User: What chemical problem does a binder face on the HicA-like toxin of the HicAB toxin-antitoxin system from Pseudonocardia?

Reply: The site mixes exposed methionine and isoleucine with charged side chains, so a binder must cover greasy patches without stranding charges. All structures and outcomes here are computed, not measured.

User: The target sequence is: MSKPRDIVKRISREAKRQNLDFALHREGANHTIYTLDGLKIPIPRHRDVNEMTTEGIYRECEQKLGKGWWRR

The starting nanobody, numbered sequentially, is: QVQLVESGGSLVQPGGSLRLSCAASGRTSSIFQMGWFRQAPGKEREFVAAIFWSDGKTNYADSAKGRFTLSRDNTKNTVYLQMNSLKPDDTAVYYCAALRTIYYDGVAYHYFYWGQGTQVTVSS

A model of the two together, with the target as the first chain:
Amino acid sequence: MSKPRDIVKRISREAKRQNLDFALHREGANHTIYTLDGLKIPIPRHRDVNEMTTEGIYRECEQKLGKGWWRR
Amino acid sequence: QVQLVESGGSLVQPGGSLRLSCAASGRTSSIFQMGWFRQAPGKEREFVAAIFWSDGKTNYADSAKGRFTLSRDNTKNTVYLQMNSLKPDDTAVYYCAALRTIYYDGVAYHYFYWGQGTQVTVSS
């Protein structure tokens, strides 16, 4: 399980390392939406995120952060 | 909606092997991942293995590496967990899981689904 804030922190750290913009876009009822170099990334708000969903979110970021970026 | 039906749970002796199956039905064209979790009595549900549907890339928990193999049959929307060298510590209810991805206005939202579980018992 991962906390939503830790998922956000992991993406933010890698985006900063690569000089890519990562910012809050919008708060929704069940998700907070961030932009990662123009890509919108919904992050669940209300509870810890299971391993499959966490890896799914990281996989969505590959188009900006590179293949397998979270496994380094 | 996706429905997940597990099968193959049984009683086996230590060192034995068992193959679990999970069939997905419903809105299966949007499946992004399928996988397995397990829950032993008095413990939290823990990740076992998952496979990405588009390219077949797998991820295994450390407790499963080298002993368990996850495979898929895309023609039937089915995953299989081959469990070898089973130990008493592998005793748990095994849950199939699926992650769907739905695009709204170019944004990918992930929705998670559980199966009902199948009991695996490893005991002499």
């Amino acid at each position: 399980m991962s906390k939503p804030r830790d998922i956000v922190k992991r993406i933010s750290r890698e985006a900063k390392r690569q000089n890519l913009d990562f910012a809050l876009h919008r708060e929704g009822a069940n998700h907070t939406i961030y932009t990662l170099d123009g890509l919108k990334i919904p992050i669940p708000r209300h509870r810890d995120v299971n391993e499959m969903t966490t890896e799914g979110i990281y996989r969505e970021c590959e188009q900006k952060l590179g293949k397998g970026w979270w496994r380094r | 909606q996706v429905q997940l039906v597990e099968s193959g749970g049984s009683l086996v002796q230590p060192g034995g092997s068992l193959r679990l199956s999970c069939a997905a039905s419903g809105r299966t064209s949007s499946i992004f991942q399928m996988g397995w979790f397990r829950q032993a009595p008095g413990k939290e549900r823990e990740f076992v293995a998952a496979i990405f549907w588009s390219d077949g890339k797998t991820n295994y928990a450390d407790s499963a590496k080298g002993r368990f193999t996850l495979s898929r049959d895309n023609t039937k929307n089915t995953v299989y967990l081959q469990m070898n060298s089973l130990k008493p510590d592998d005793t748990a209810v095994y849950y199939c899981a699926a992650l769907r991805t739905i695009y709204y206005d170019g944004v990918a939202y992930h929705y998670f689904y559980w199966g009902q579980g199948t009991q695996v018992t490893v005991s002499s």

Mutations are all in the nanobody, each mutant compared with the parent, the best design so far. What about glycine in place of Tyr109, which lies against target His31 and Pro42, and histidine in place of Phe112, against target Asn50 and Met52?

Reply: Predicted binding is greatly reduced, and no reliable complex emerges. Both CDR3 mutations remove hydrophobic surface, so either could be responsible.

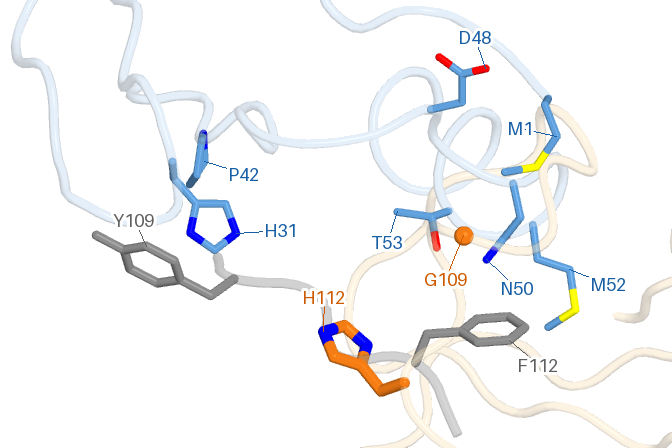
Positions 109 and 112 near target His31, Pro42 and Met52, with old side chains gray, new ones orange and target residues blue. Each close-up shows one of several predicted models, with close polar atoms joined by dashes; only those that persist from model to model count as bonds in the text.

User: Serine in place of Lys57, near target Arg71, and glutamate in place of Thr101, which has no steady contact?

Reply: This is a far poorer predicted binder, with an uncertain pose. Glu101 may repel target Glu60, outweighing any relief from separating two positive charges.

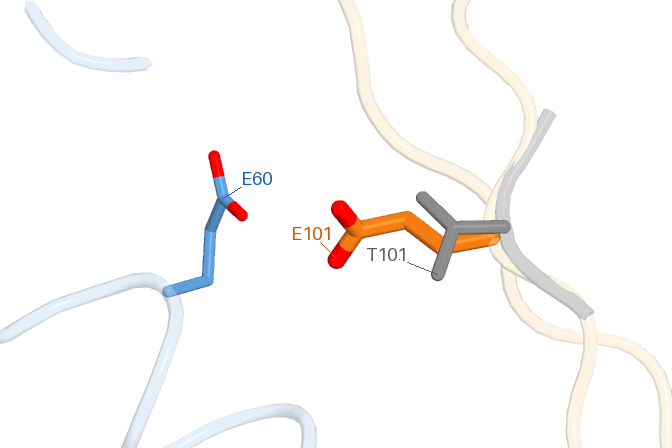
Glutamate in place of Thr101, near target Glu60.

User: In CDR2, valine in place of Ala50, against target Met52, and threonine in place of Ser54, which grazes target Arg59?

Reply: The pair is expected to reduce affinity sharply. The model cannot place the nanobody confidently; perhaps the branched side chains crowd the interface.

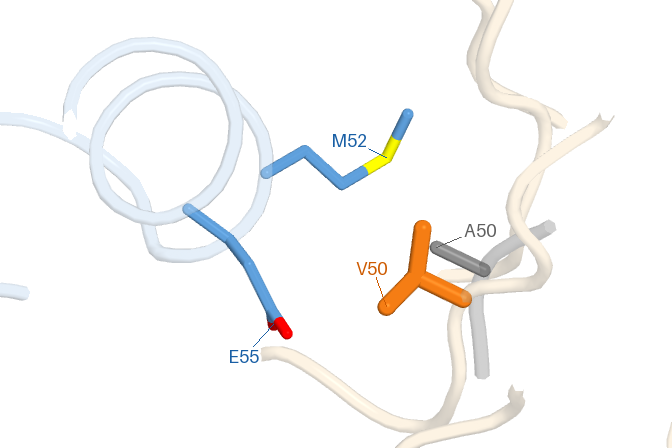
Valine in place of Ala50, near target Met52 and Glu55.

User: Tyrosine in place of Phe52, which rests on target Glu55 and Arg59, with arginine in place of Lys57, near target Arg71?

Reply: Predicted binding is reduced. Tyr52 hydrogen-bonds to target Glu55 and Arg57 forms a salt bridge with target Glu62, but Arg57 also approaches target Arg59 and Arg71. Repulsion may outweigh the gains.

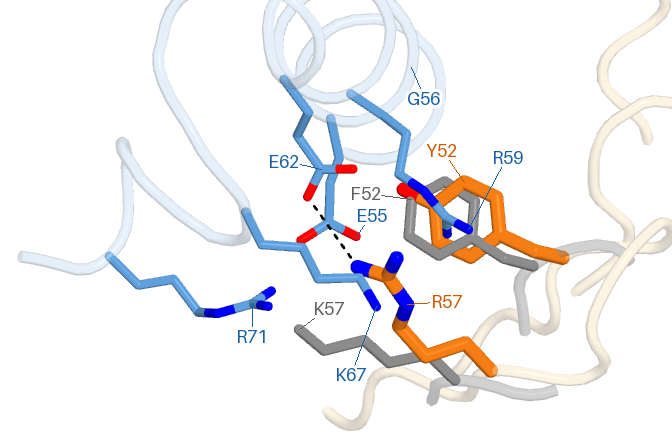
Tyr52 and Arg57 near target Glu55, Arg59, Glu62 and Arg71.

User: Methionine in place of both Ala50, against target Met52, and Ala98, which only brushes it?

Reply: The mutant is a poorer predicted binder. Met50 reaches target Glu55, and binder Gln33 and His110 gain hydrogen bonds to the target backbone, but binder Asn59 loses its packing on Glu55. As with valine, position 50 may lack room.

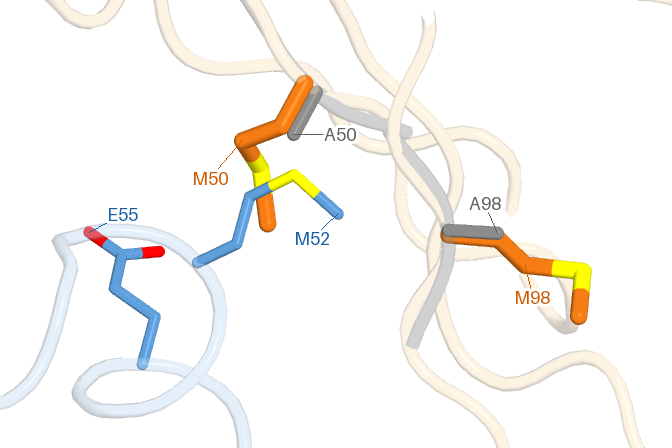
Met50 and Met98 near target Met52 and Glu55.

User: Glycine in place of that Ala98, and arginine in place of Leu99, which covers target Met52 and Thr53?

Reply: Predicted binding falls steeply, leaving no dependable pose. Burying a charge against methionine is probably costly, and glycine may loosen CDR3.

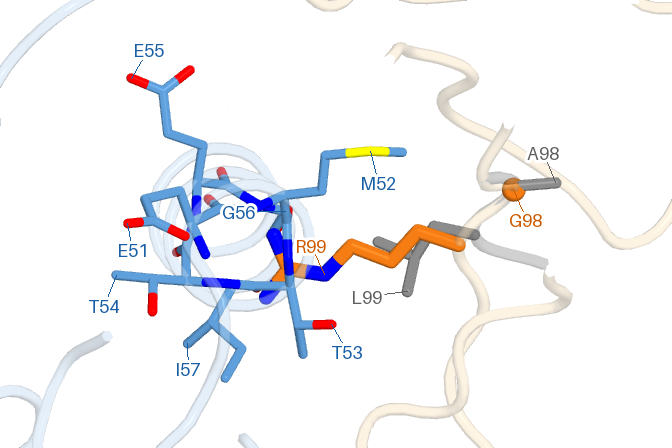
Gly98 and Arg99 near target Met52 and Thr53.

User: Asparagine in place of Asp55, the salt-bridge partner of target Arg59, and tyrosine in place of Phe112, on target Asn50 and Met52?

Reply: These are expected to reduce affinity greatly, and the pose becomes unclear. Neutral asparagine cannot form the salt bridge, though tyrosine's extra bulk could also matter.

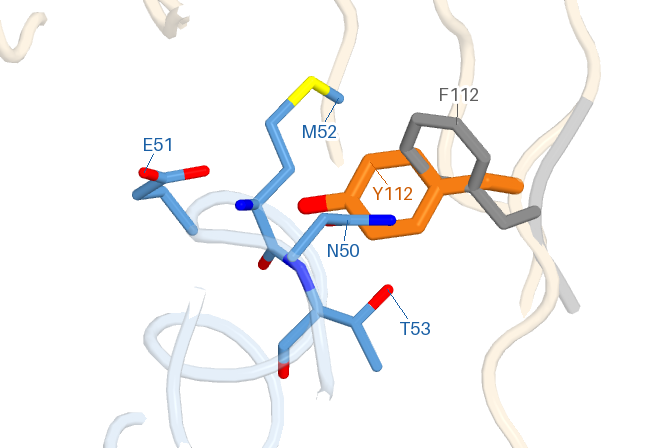
Tyrosine in place of Phe112, near target Asn50 and Met52.

User: Histidine in place of Asn59, which hydrogen-bonds to target Glu55, and glutamate in place of Tyr109, on target His31 and Pro42?

Reply: It is a much poorer predicted binder, without a convincing complex. Losing either the hydrogen bond or the ring's packing could explain that.

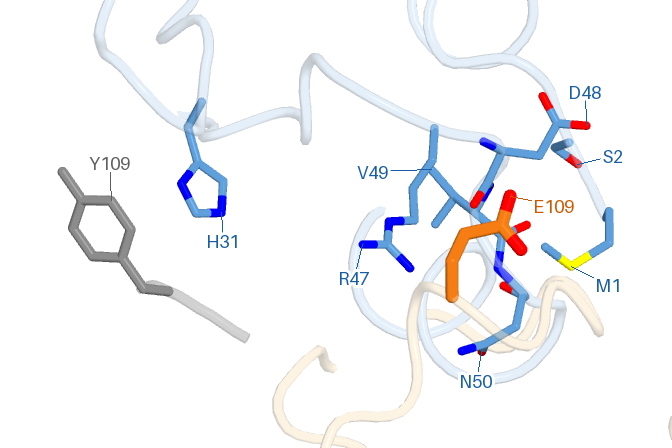
Glutamate in place of Tyr109, near target His31 and Asp48.

User: Serine in place of Gly35, which skims target Met52, and threonine in place of Leu99, on target Met52 and Thr53?

Reply: Predicted binding is strongly reduced, with no settled arrangement. Both mutations put hydroxyls near the methionine, which probably prefers hydrocarbon.

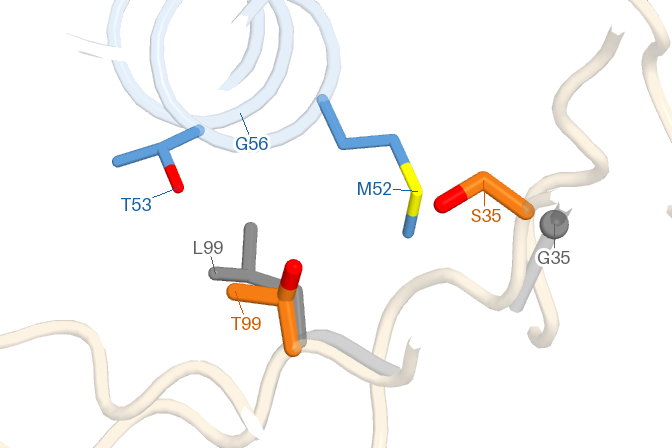
Ser35 and Thr99 near target Met52 and Thr53.

User: Tryptophan in place of Met34, in slight contact with target Met52, and glutamate in place of Phe52, on target Glu55 and Arg59?

Reply: A large loss of affinity is expected, and the pose is unresolved. Tryptophan may strain the nanobody's core, or Glu52 may repel target Glu55.

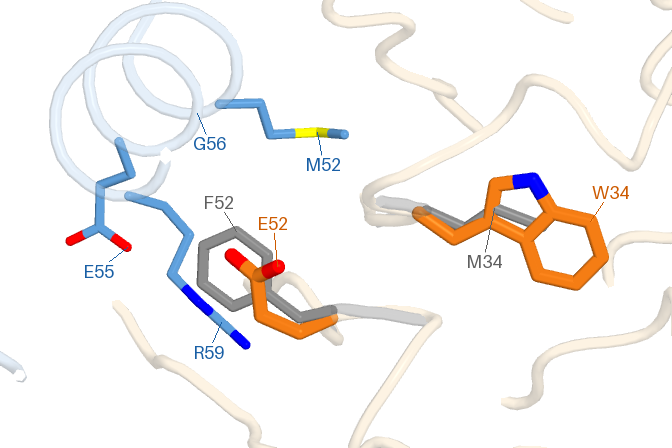
Trp34 and Glu52 near target Met52, Glu55 and Arg59.

User: Lysine in place of Phe32, against target Gly56 and Arg59, and leucine in place of His110, against target Gly56 and Ile57?

Reply: Predicted binding is improved, and this mutant becomes the parent. Lys32 forms a salt bridge with target Glu60, while Leu110 keeps histidine's contacts using a nonpolar side chain. Binder Gln33 gains a hydrogen bond to the target Met52 backbone, though Asn59 packs less on target Glu55. Charge pairing and hydrophobic fit could both contribute.

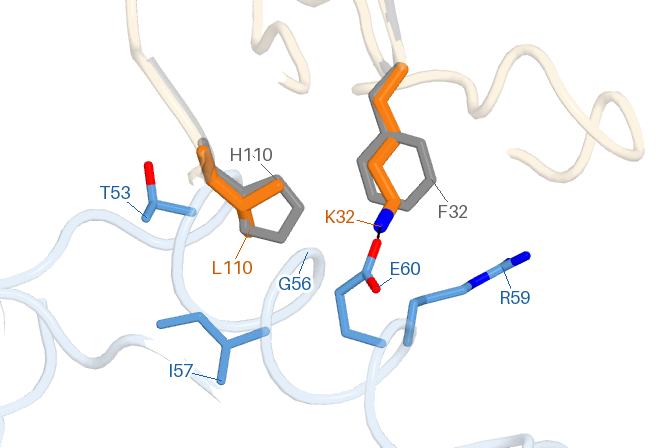
Lys32 and Leu110 near target Gly56, Ile57 and Glu60.

User: Arginine in place of that Gln33, which also packs on target Met52, and glutamine in place of Tyr109, now against target His31, Ile33 and Pro42?

Reply: The result is a far poorer predicted binder. Arg33 trades the backbone hydrogen bond for a salt bridge with target Glu55, Gln109 merely grazes target His31, and Leu110 leaves target Gly56. Every mutant lacking Tyr109 fares badly, suggesting its ring matters, although none changes it alone.

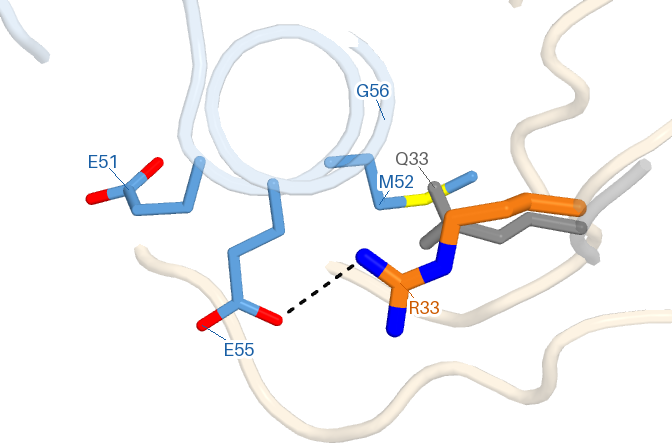
Arginine in place of Gln33, near target Met52 and Glu55.

User: Glutamine in place of Phe52, on target Glu55 and Arg59, and arginine in place of Asn59, hydrogen-bonded to that Glu55?

Reply: Predicted binding is greatly reduced, and no trustworthy pose remains. The new arginine may come too near the target's own arginines.

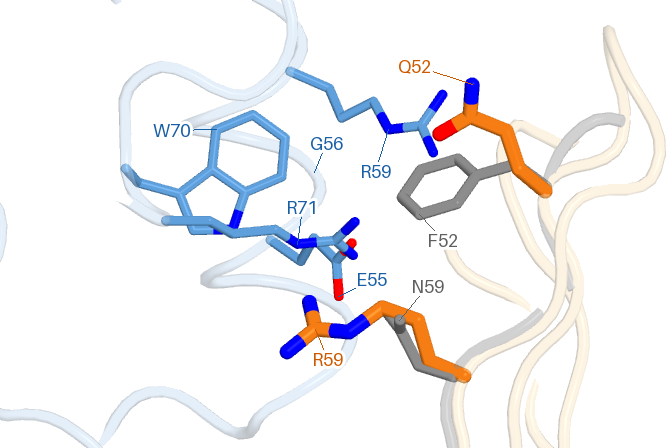
Gln52 and Arg59 near target Glu55, Arg59 and Arg71.

User: Arginine in place of Gly35, at the edge of target Met52, and leucine in place of Phe112, on target Asn50 and Met52?

Reply: This is expected to reduce affinity severely, with the placement uncertain. Arginine may not fit glycine's space, so leucine's effect is hard to judge.

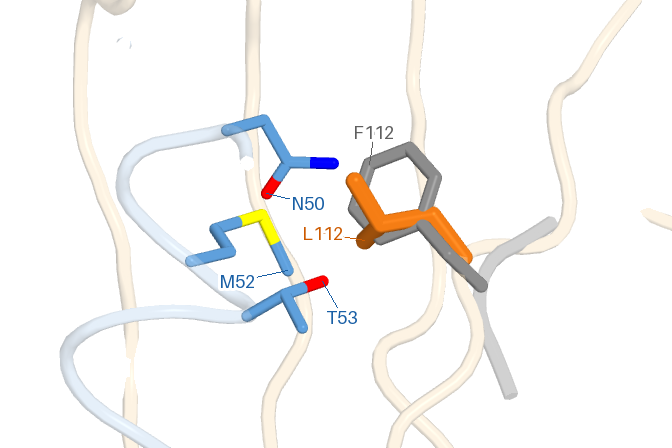
Leucine in place of Phe112, near target Asn50 and Met52.

User: Valine in place of Met34 and leucine in place of Thr101, which lightly touch target Met52 and Glu60, respectively?

Reply: Predicted binding is essentially unchanged, so the parent stays. Leu101 packs on target Glu60 while Gln33 loses its backbone hydrogen bond, and these may cancel.

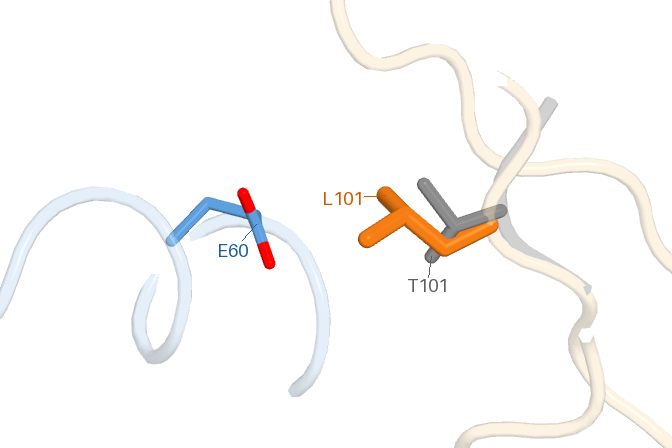
Leucine in place of Thr101, near target Glu60.

User: Serine in place of Phe52, on target Glu55 and Arg59, and valine in place of Lys57, near target Arg71?

Reply: This is a better predicted binder and the new parent. Ser52 still touches target Arg59, binder Ser54 gains a hydrogen bond to it, and Val57 brushes both arginines. Removing the positive charge probably helps, although the earlier Ser57 mutant suggests that is no guarantee. Small serine may also give Arg59 room.

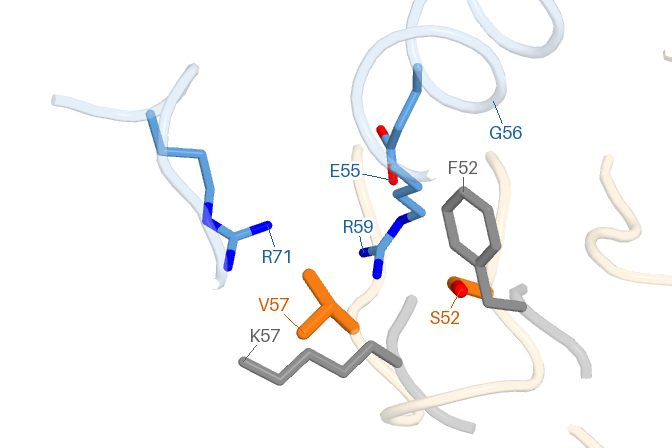
Ser52 and Val57 near target Glu55, Arg59 and Arg71.

User: Glutamate in place of Tyr111, which has no steady contact, and glutamine in place of Phe112, on target Asn50 and Met52?

Reply: The pair is expected to enhance affinity and is carried forward. Gln112 hydrogen-bonds to target Asn50 and Thr53, Glu111 makes no lasting contact, and Ser54 loses its hydrogen bond. The flexible amide may reach partners that histidine, tyrosine and leucine could not, but its effect is not isolated.

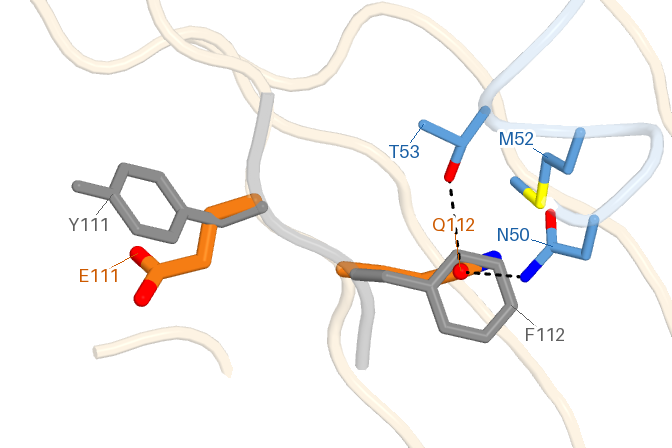
Glu111 and Gln112 near target Asn50, Met52 and Thr53.

User: Which design is best overall, and what does this target want?

Reply: That mutant, carrying Lys32, Ser52, Val57, Leu110, Glu111 and Gln112, is a far better predicted binder than the start, with a confidently modelled interface: QVQLVESGGSLVQPGGSLRLSCAASGRTSSIKQMGWFRQAPGKEREFVAAISWSDGVTNYADSAKGRFTLSRDNTKNTVYLQMNSLKPDDTAVYYCAALRTIYYDGVAYLEQYWGQGTQVTVSS

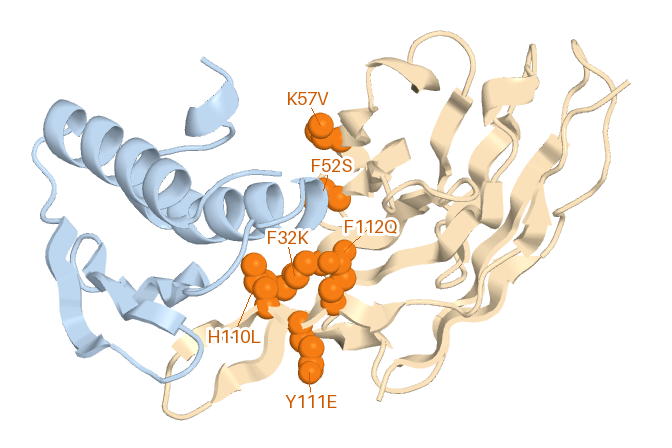
The final complex, target pale blue and binder pale orange, with changed side chains as orange spheres.

The predictions favor an uncharged, mostly nonpolar pocket around target Met52, formed by binder Phe37, Ala97, Leu99 and Gln33, which also hydrogen-bonds to its backbone. They favor Tyr109 and Val107 over the target's strands around Pro42, and Leu110 against target Gly56 and Ile57.

Polar groups need matching partners: Asp55 and Ser52 for target Arg59, and Gln112 for target Asn50 and Thr53. Lys32 is retained, though its salt bridge is not among the final contacts.

The predictions disfavor enlarging binder Gly35 or Ala50, making position 99 polar, removing Tyr109's ring, and placing positive charge near target Arg59 and Arg71. Because the mutations come in pairs, each preference remains an inference.